Designing a Minibinder for an AraC Family Ligand Binding Domain

A tryptophan in a histidine-rich loop marked the binding site on the target, an AraC family ligand binding domain-containing protein from Paraburkholderia tropica. The site also took in a strand and a loop with two consecutive prolines.

The target sequence was: PTRREPVMAHLRLPPADGIIEWHRHTWGQIACPRVGSIRVSAPGMMWIVPLWRAVWIPPGIDHQVVMLGHVEFHALYIEPGASPLPSDACSVIEVSDLMRVLTGSLAASTQASPRHRQLAMQLLLEEIRG

The starting design, a helical minibinder of 86 residues, was: MPTLEEVDKMSSKELVKLLKEYKKELEKAYKAGDKKKYKEIFKKTNKVIIRIEIVLMERIRSGQIEKEFNEEEKKELDDALNSPYS

All structures and binding outcomes described here were computed predictions, with no measurements behind them. Each mutant was made from the best design so far and compared with it.

With Ser86Asn, binding to the target was predicted to be far poorer. Ser86, at the end of the binder's tail, had hydrogen bonded to target Arg12. The longer asparagine may have fitted less well, but the mutant could not be placed reliably on the target, so the cause remained uncertain. The starting design was kept.

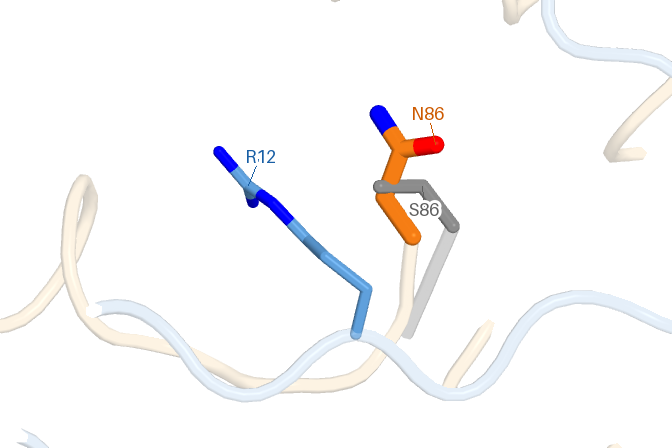
Ser86Asn beside target Arg12, with the old side chain in gray, the new one in orange and the target residue in blue. Only one of the repeated predictions is pictured each time, with dashes for its possible hydrogen bonds; a bond that most other predictions lack is treated as absent in the text.

The modelled interface after Ile60Leu, Arg61Lys and Leu81Phe was plausibly far less stable. Binder Ile60 and Leu81 had only grazed the target, whereas Arg61, in the third helix, had lain against target Pro1 and Trp27, hydrogen bonded to Thr26 and formed a salt bridge with Glu79. Lysine keeps the charge but lacks arginine's flat guanidinium group, making it a reasonable suspect. No dependable complex emerged, and the mutant was dropped.

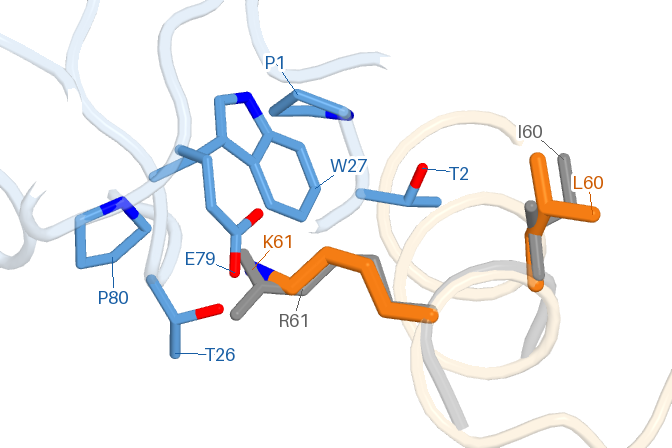
Arg61Lys and Ile60Leu laid onto the earlier pose, near target Pro1, Thr2, Trp27 and Glu79.

Predicted binding after Lys39Glu and Glu58Gly was, tentatively, much reduced. In the binder's third helix, Lys39 had rested on target Pro15, while Glu58 had hydrogen bonded to target Thr26 and leaned on Trp27. Either the charge reversal or glycine's tendency to loosen a helix might have been responsible. The binding mode was unresolved, and neither substitution was kept.

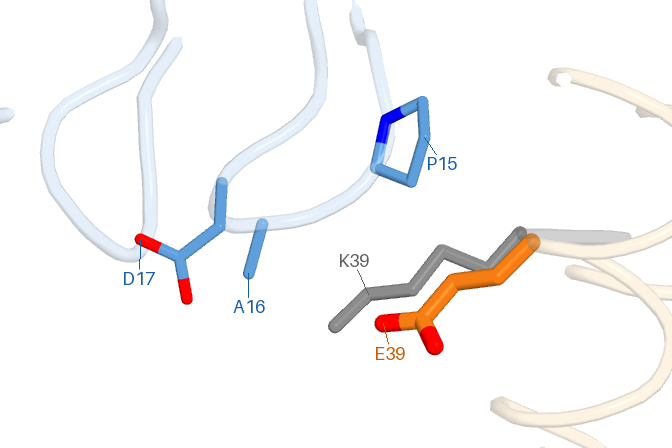
Lys39Glu laid onto the earlier pose, near target Pro15, Ala16 and Asp17.

With Phe42Leu and Asn46Lys, binding was expected to be far poorer. Binder Phe42 had covered Pro14, Pro15, Gly18 and Ile19 of the target loop, and Asn46, one helical turn along, had hydrogen bonded to the backbone of target Glu21. Losing both the ring and the short amide probably disturbed this fit, although the model offered no trustworthy arrangement to inspect. The starting design remained.

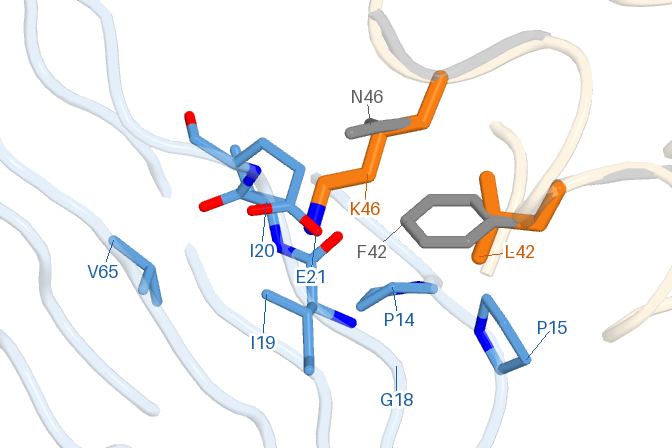
Phe42Leu and Asn46Lys laid onto the earlier pose, near target Pro14, Pro15, Ile19 and Glu21.

The computed interface after Phe42Tyr alone was plausibly much less stable, and the mutant was rejected. The binder shifted, leaving Tyr42 without a lasting contact where phenylalanine had covered the proline loop. Binder Lys47 also left target Glu21, and binder Asn82 lost its hydrogen bond to target His10. The added hydroxyl was apparently hard to accommodate in this background.

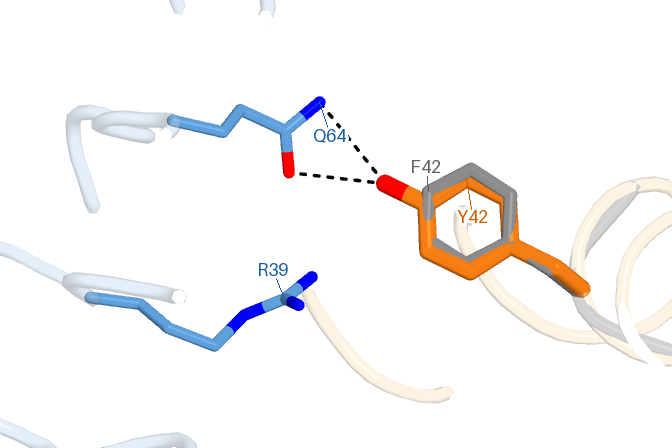
Phe42Tyr with the old binder laid onto the new pose, showing target Arg39 and Gln64.

Binding after Phe42Tyr and Ser86Asn together was tentatively predicted to be greatly reduced. Tyr42 reached target Pro14 and Pro15 but missed Gly18 and Ile19. Asn86 merely brushed target Arg12, Leu13 and Pro14, without the hydrogen bond that serine had made. Both positions seemed to hold the target more loosely, and the pair was set aside.

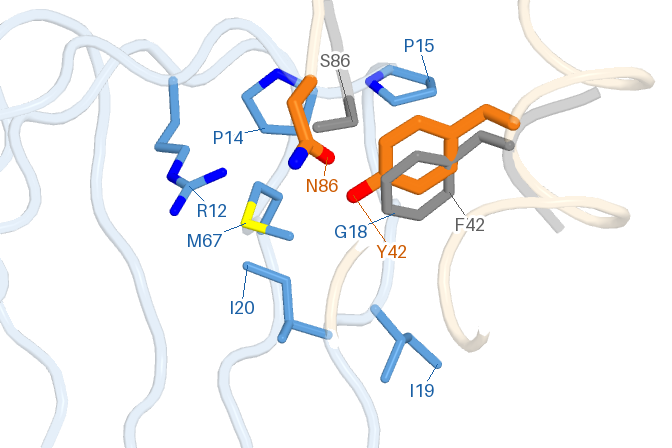
Phe42Tyr and Ser86Asn with target Arg12, Pro14, Pro15, Gly18 and Ile19.

When Asn82Gly and Pro84Trp were made, predicted binding was far poorer. Binder Asn82 had hydrogen bonded to target His10. Pro84, in the tail, had nestled against target Leu11 and Leu13 and shared a main-chain hydrogen bond with Leu13. A flexible glycine and a bulky tryptophan may have undone the tail's shape, though their positions could not be established. Neither was retained.

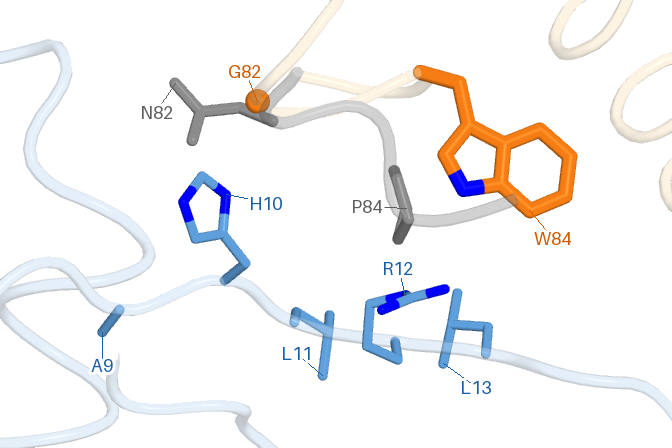
Pro84Trp and Asn82Gly laid onto the earlier pose, near target His10, Leu11 and Leu13.

The modelled interface after Arg61Ile was plausibly far less stable. The binder adopted a different pose, in which Ile61 only skimmed target Trp52 and arginine's contacts with target Pro1, Thr26, Trp27 and Glu79 were gone. Isoleucine's side chain can form neither hydrogen bonds nor salt bridges, which suggested that arginine helped to anchor the binder. Arg61 stayed.

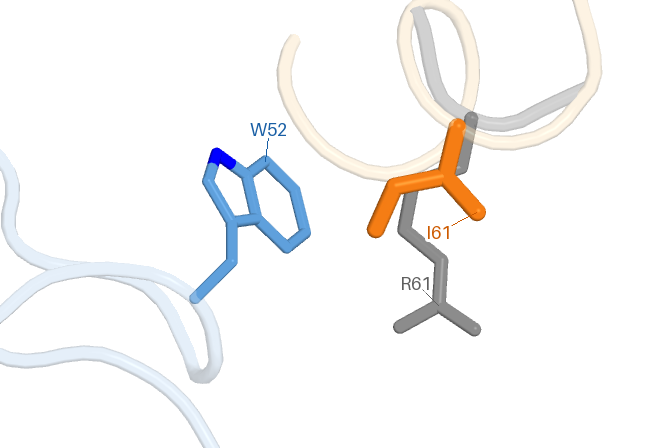
Arg61Ile with the old binder laid onto the new pose, showing target Trp52.

Predicted binding after Glu58Asp was, tentatively, improved. Aspartate kept the negative charge on a side chain one carbon shorter, and only lightly touched target Thr26 and Trp27, where glutamate had made a hydrogen bond and packed. The contacts therefore did not explain the gain. This mutant became the best design so far.

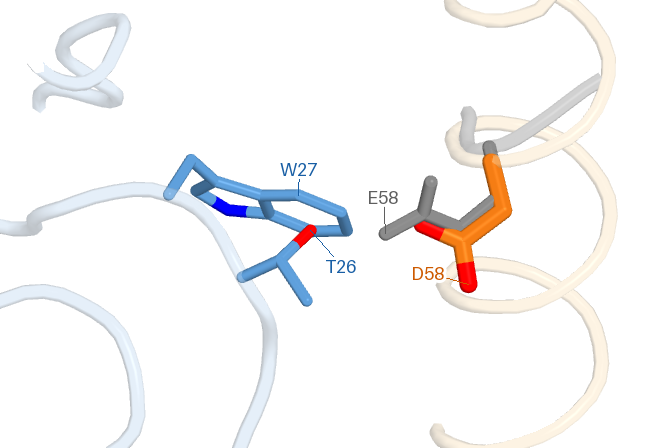
Glu58Asp beside target Thr26 and Trp27.

With Asn46Gly, Ile54Leu and Arg61Lys, binding was expected to be much poorer. All three lay in the binder's third helix. Glycine removed the amide that had bonded to the backbone of target Glu21, leucine altered the shape presented to target His25 and Trp27, and lysine again replaced the guanidinium. Without a credible complex their effects could not be separated, and all were discarded.

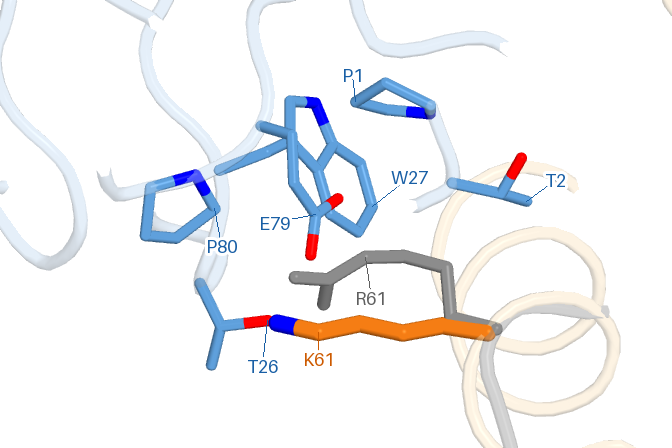
Arg61Lys laid onto the earlier pose, near target Pro1, Thr26, Trp27 and Glu79.

The computed interface after Phe42Tyr, Asp78Tyr and Ser86Asn was plausibly more stable, and all three were carried forward. Tyr42 now kept all of phenylalanine's packing and added a hydrogen bond to the backbone of target Ile19. Tyr78, in the fifth helix, met target Met8, whereas aspartate had lacked a regular partner. Asn86 hydrogen bonded to target Arg12, which Ser86 had by then only brushed.

Elsewhere, binder Lys39 gained a hydrogen bond to the backbone of target Ala16 and binder Tyr85 settled on target Leu13, while binder Asn46 lost its bond to target Glu21. Since Phe42Tyr and Ser86Asn had fared badly both singly and together, their effect appeared to depend on Asp58, Tyr78 or both.

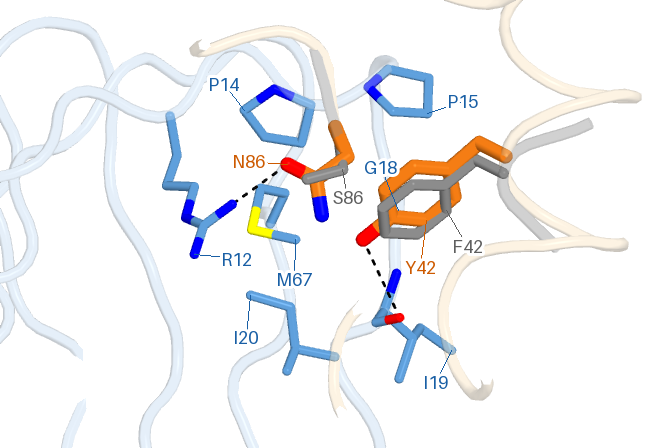
Phe42Tyr and Ser86Asn among target Arg12, Pro14, Pro15 and Ile19.

Binding after Arg61Lys, Ser83Asn and Tyr85Leu was tentatively predicted to fall steeply. Binder Arg61 had been making its original contacts plus a hydrogen bond to the backbone of target Pro1. In the tail, Ser83 had scarcely reached target Arg12, while Tyr85 had covered target Leu13. Losing either the guanidinium or the ring could have mattered, but no bound position was secure. The mutant was dropped.

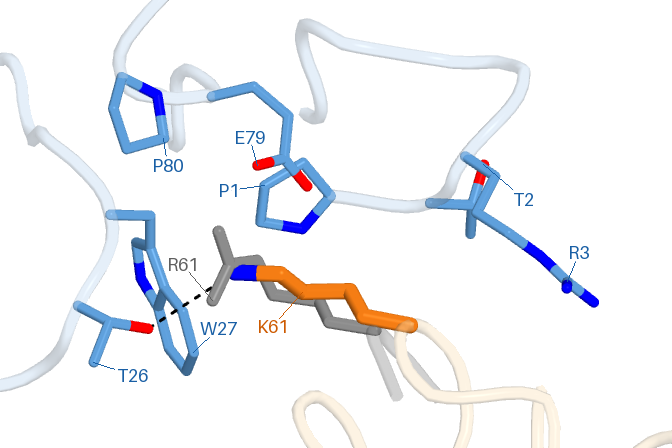
Arg61Lys with target Pro1, Thr26, Trp27 and Glu79.

When Arg61Lys, Asn82His and Ser83Gly were made, predicted binding was far poorer, and the best design so far was unchanged. Binder Asn82 had been in only marginal contact with target His10 and Ser109, as had Ser83 with target Arg12. Suspicion fell on Arg61Lys, since this mutant, like each earlier one carrying it, could not be placed with confidence. It had not, however, been tested alone.

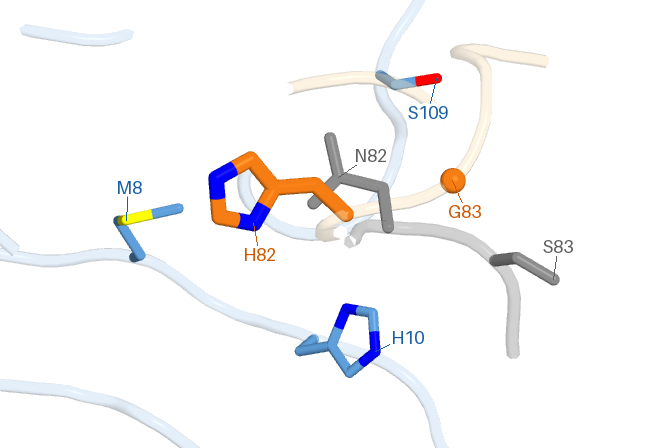
Asn82His and Ser83Gly laid onto the earlier pose, near target Met8, His10 and Ser109.

The modelled interface after Leu81Val and Asn82His was plausibly more stable, and both were adopted. In the binder's fifth helix, His82 packed against target His10, which asparagine had only grazed, while Val81 remained as peripheral as leucine had been. The imidazole ring may have supplied a broader surface, though neither substitution was isolated. The gain came even though binder Arg61 lost its packing on target Pro1 and its bond to Thr26, and binder Tyr78 left target Met8.

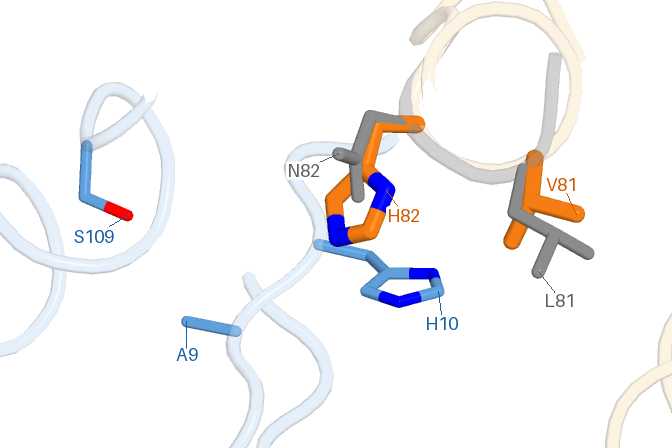
Asn82His and Leu81Val beside target Ala9, His10 and Ser109.

Predicted binding after Tyr38Val, Tyr42Phe and Met57Arg was, tentatively, much reduced. Binder Tyr38 and Tyr42 had both lain on target Pro14 and Pro15, hydrogen bonding to the target backbone at Leu13 and Ile19 respectively. Met57 had sat among target Pro1, Met8 and Trp27. Removing both hydroxyls and a ring, and bringing a charge to a largely nonpolar patch, could each have been costly. No reliable structure resulted, and the mutant was rejected.

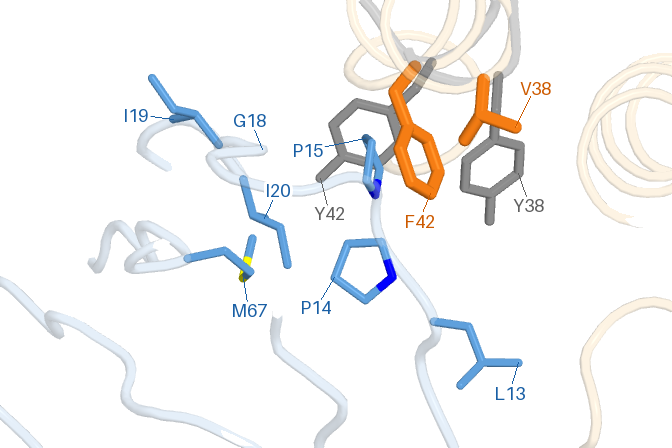
Tyr42Phe and Tyr38Val laid onto the earlier pose, near target Leu13, Pro14, Pro15 and Ile19.

With Tyr30Lys, binding was expected to be poorer. Tyr30, in the binder's second helix, had pressed against target Leu13, which lysine hardly reached. A flexible, charged side chain presumably covered the leucine less well than an aromatic ring, and Tyr30 was kept.

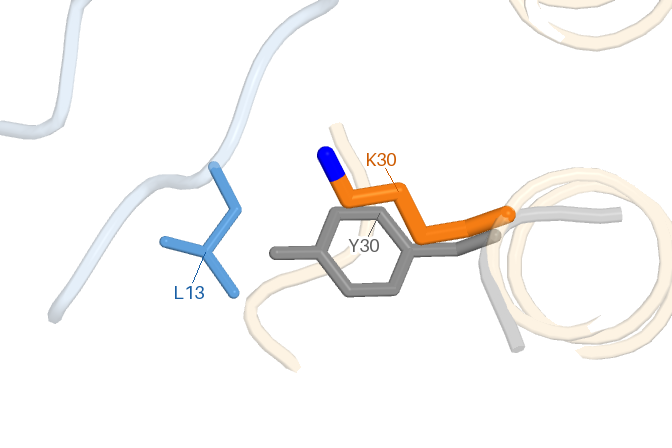
Tyr30Lys beside target Leu13.

The computed interface after Lys39Arg, Lys47Ile and Glu53Gln was plausibly far less stable. Along the third helix, Arg39 kept the hydrogen bond to the backbone of target Ala16 but lost the packing on Pro15, and Ile47 gave up the contact with target Glu21. Neutral Gln53 only brushed target Arg12, with which glutamate had formed a salt bridge. Weaker charge pairing probably contributed, and none of the three was kept.

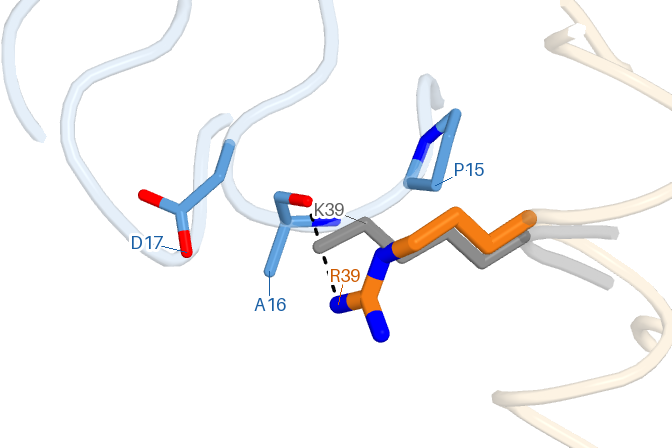
Lys39Arg with target Pro15, Ala16 and Asp17.

The best design overall carried Phe42Tyr, Glu58Asp, Asp78Tyr, Leu81Val, Asn82His and Ser86Asn. It was predicted to bind far better than the starting design, through a confidently modelled interface.

Its sequence was: MPTLEEVDKMSSKELVKLLKEYKKELEKAYKAGDKKKYKEIYKKTNKVIIRIEIVLMDRIRSGQIEKEFNEEEKKELYDAVHSPYN

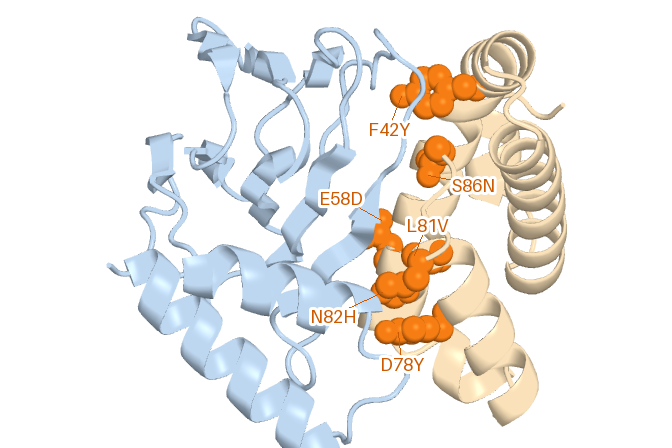
The whole final complex, with the target in pale blue, the binder in pale orange and the side chains that differ from the start as orange spheres.

The predictions favored a binder whose third helix spanned the target from its proline loop to Trp27. At one end, binder Tyr38 and Tyr42 offered rings to the prolines and hydrogen bonds to the backbone, supported by Lys39. Further along, nonpolar Ile50, Ile54 and Met57 covered the surface around target Ile20, His23 and Trp27. Opposite charges met where binder Lys47, Glu53 and Arg61 faced target Glu21, Arg12 and Glu79, and aspartate was preferred to glutamate at binder position 58.

Around the target strand, the predictions favored binder Tyr30, Pro84 and Tyr85 against target Leu13. Binder His82 on target His10, Asn86 on target Arg12 and Tyr78, finally on target Thr110, were favored only as parts of combinations, as was Tyr42. The changes to avoid were replacing Arg61 and putting lysine at position 30. Less certainly, because the evidence came from combined substitutions, the predictions also disfavored glycine in the contacting helices, loss of Pro84 or the aromatic rings, and removal of the paired charges.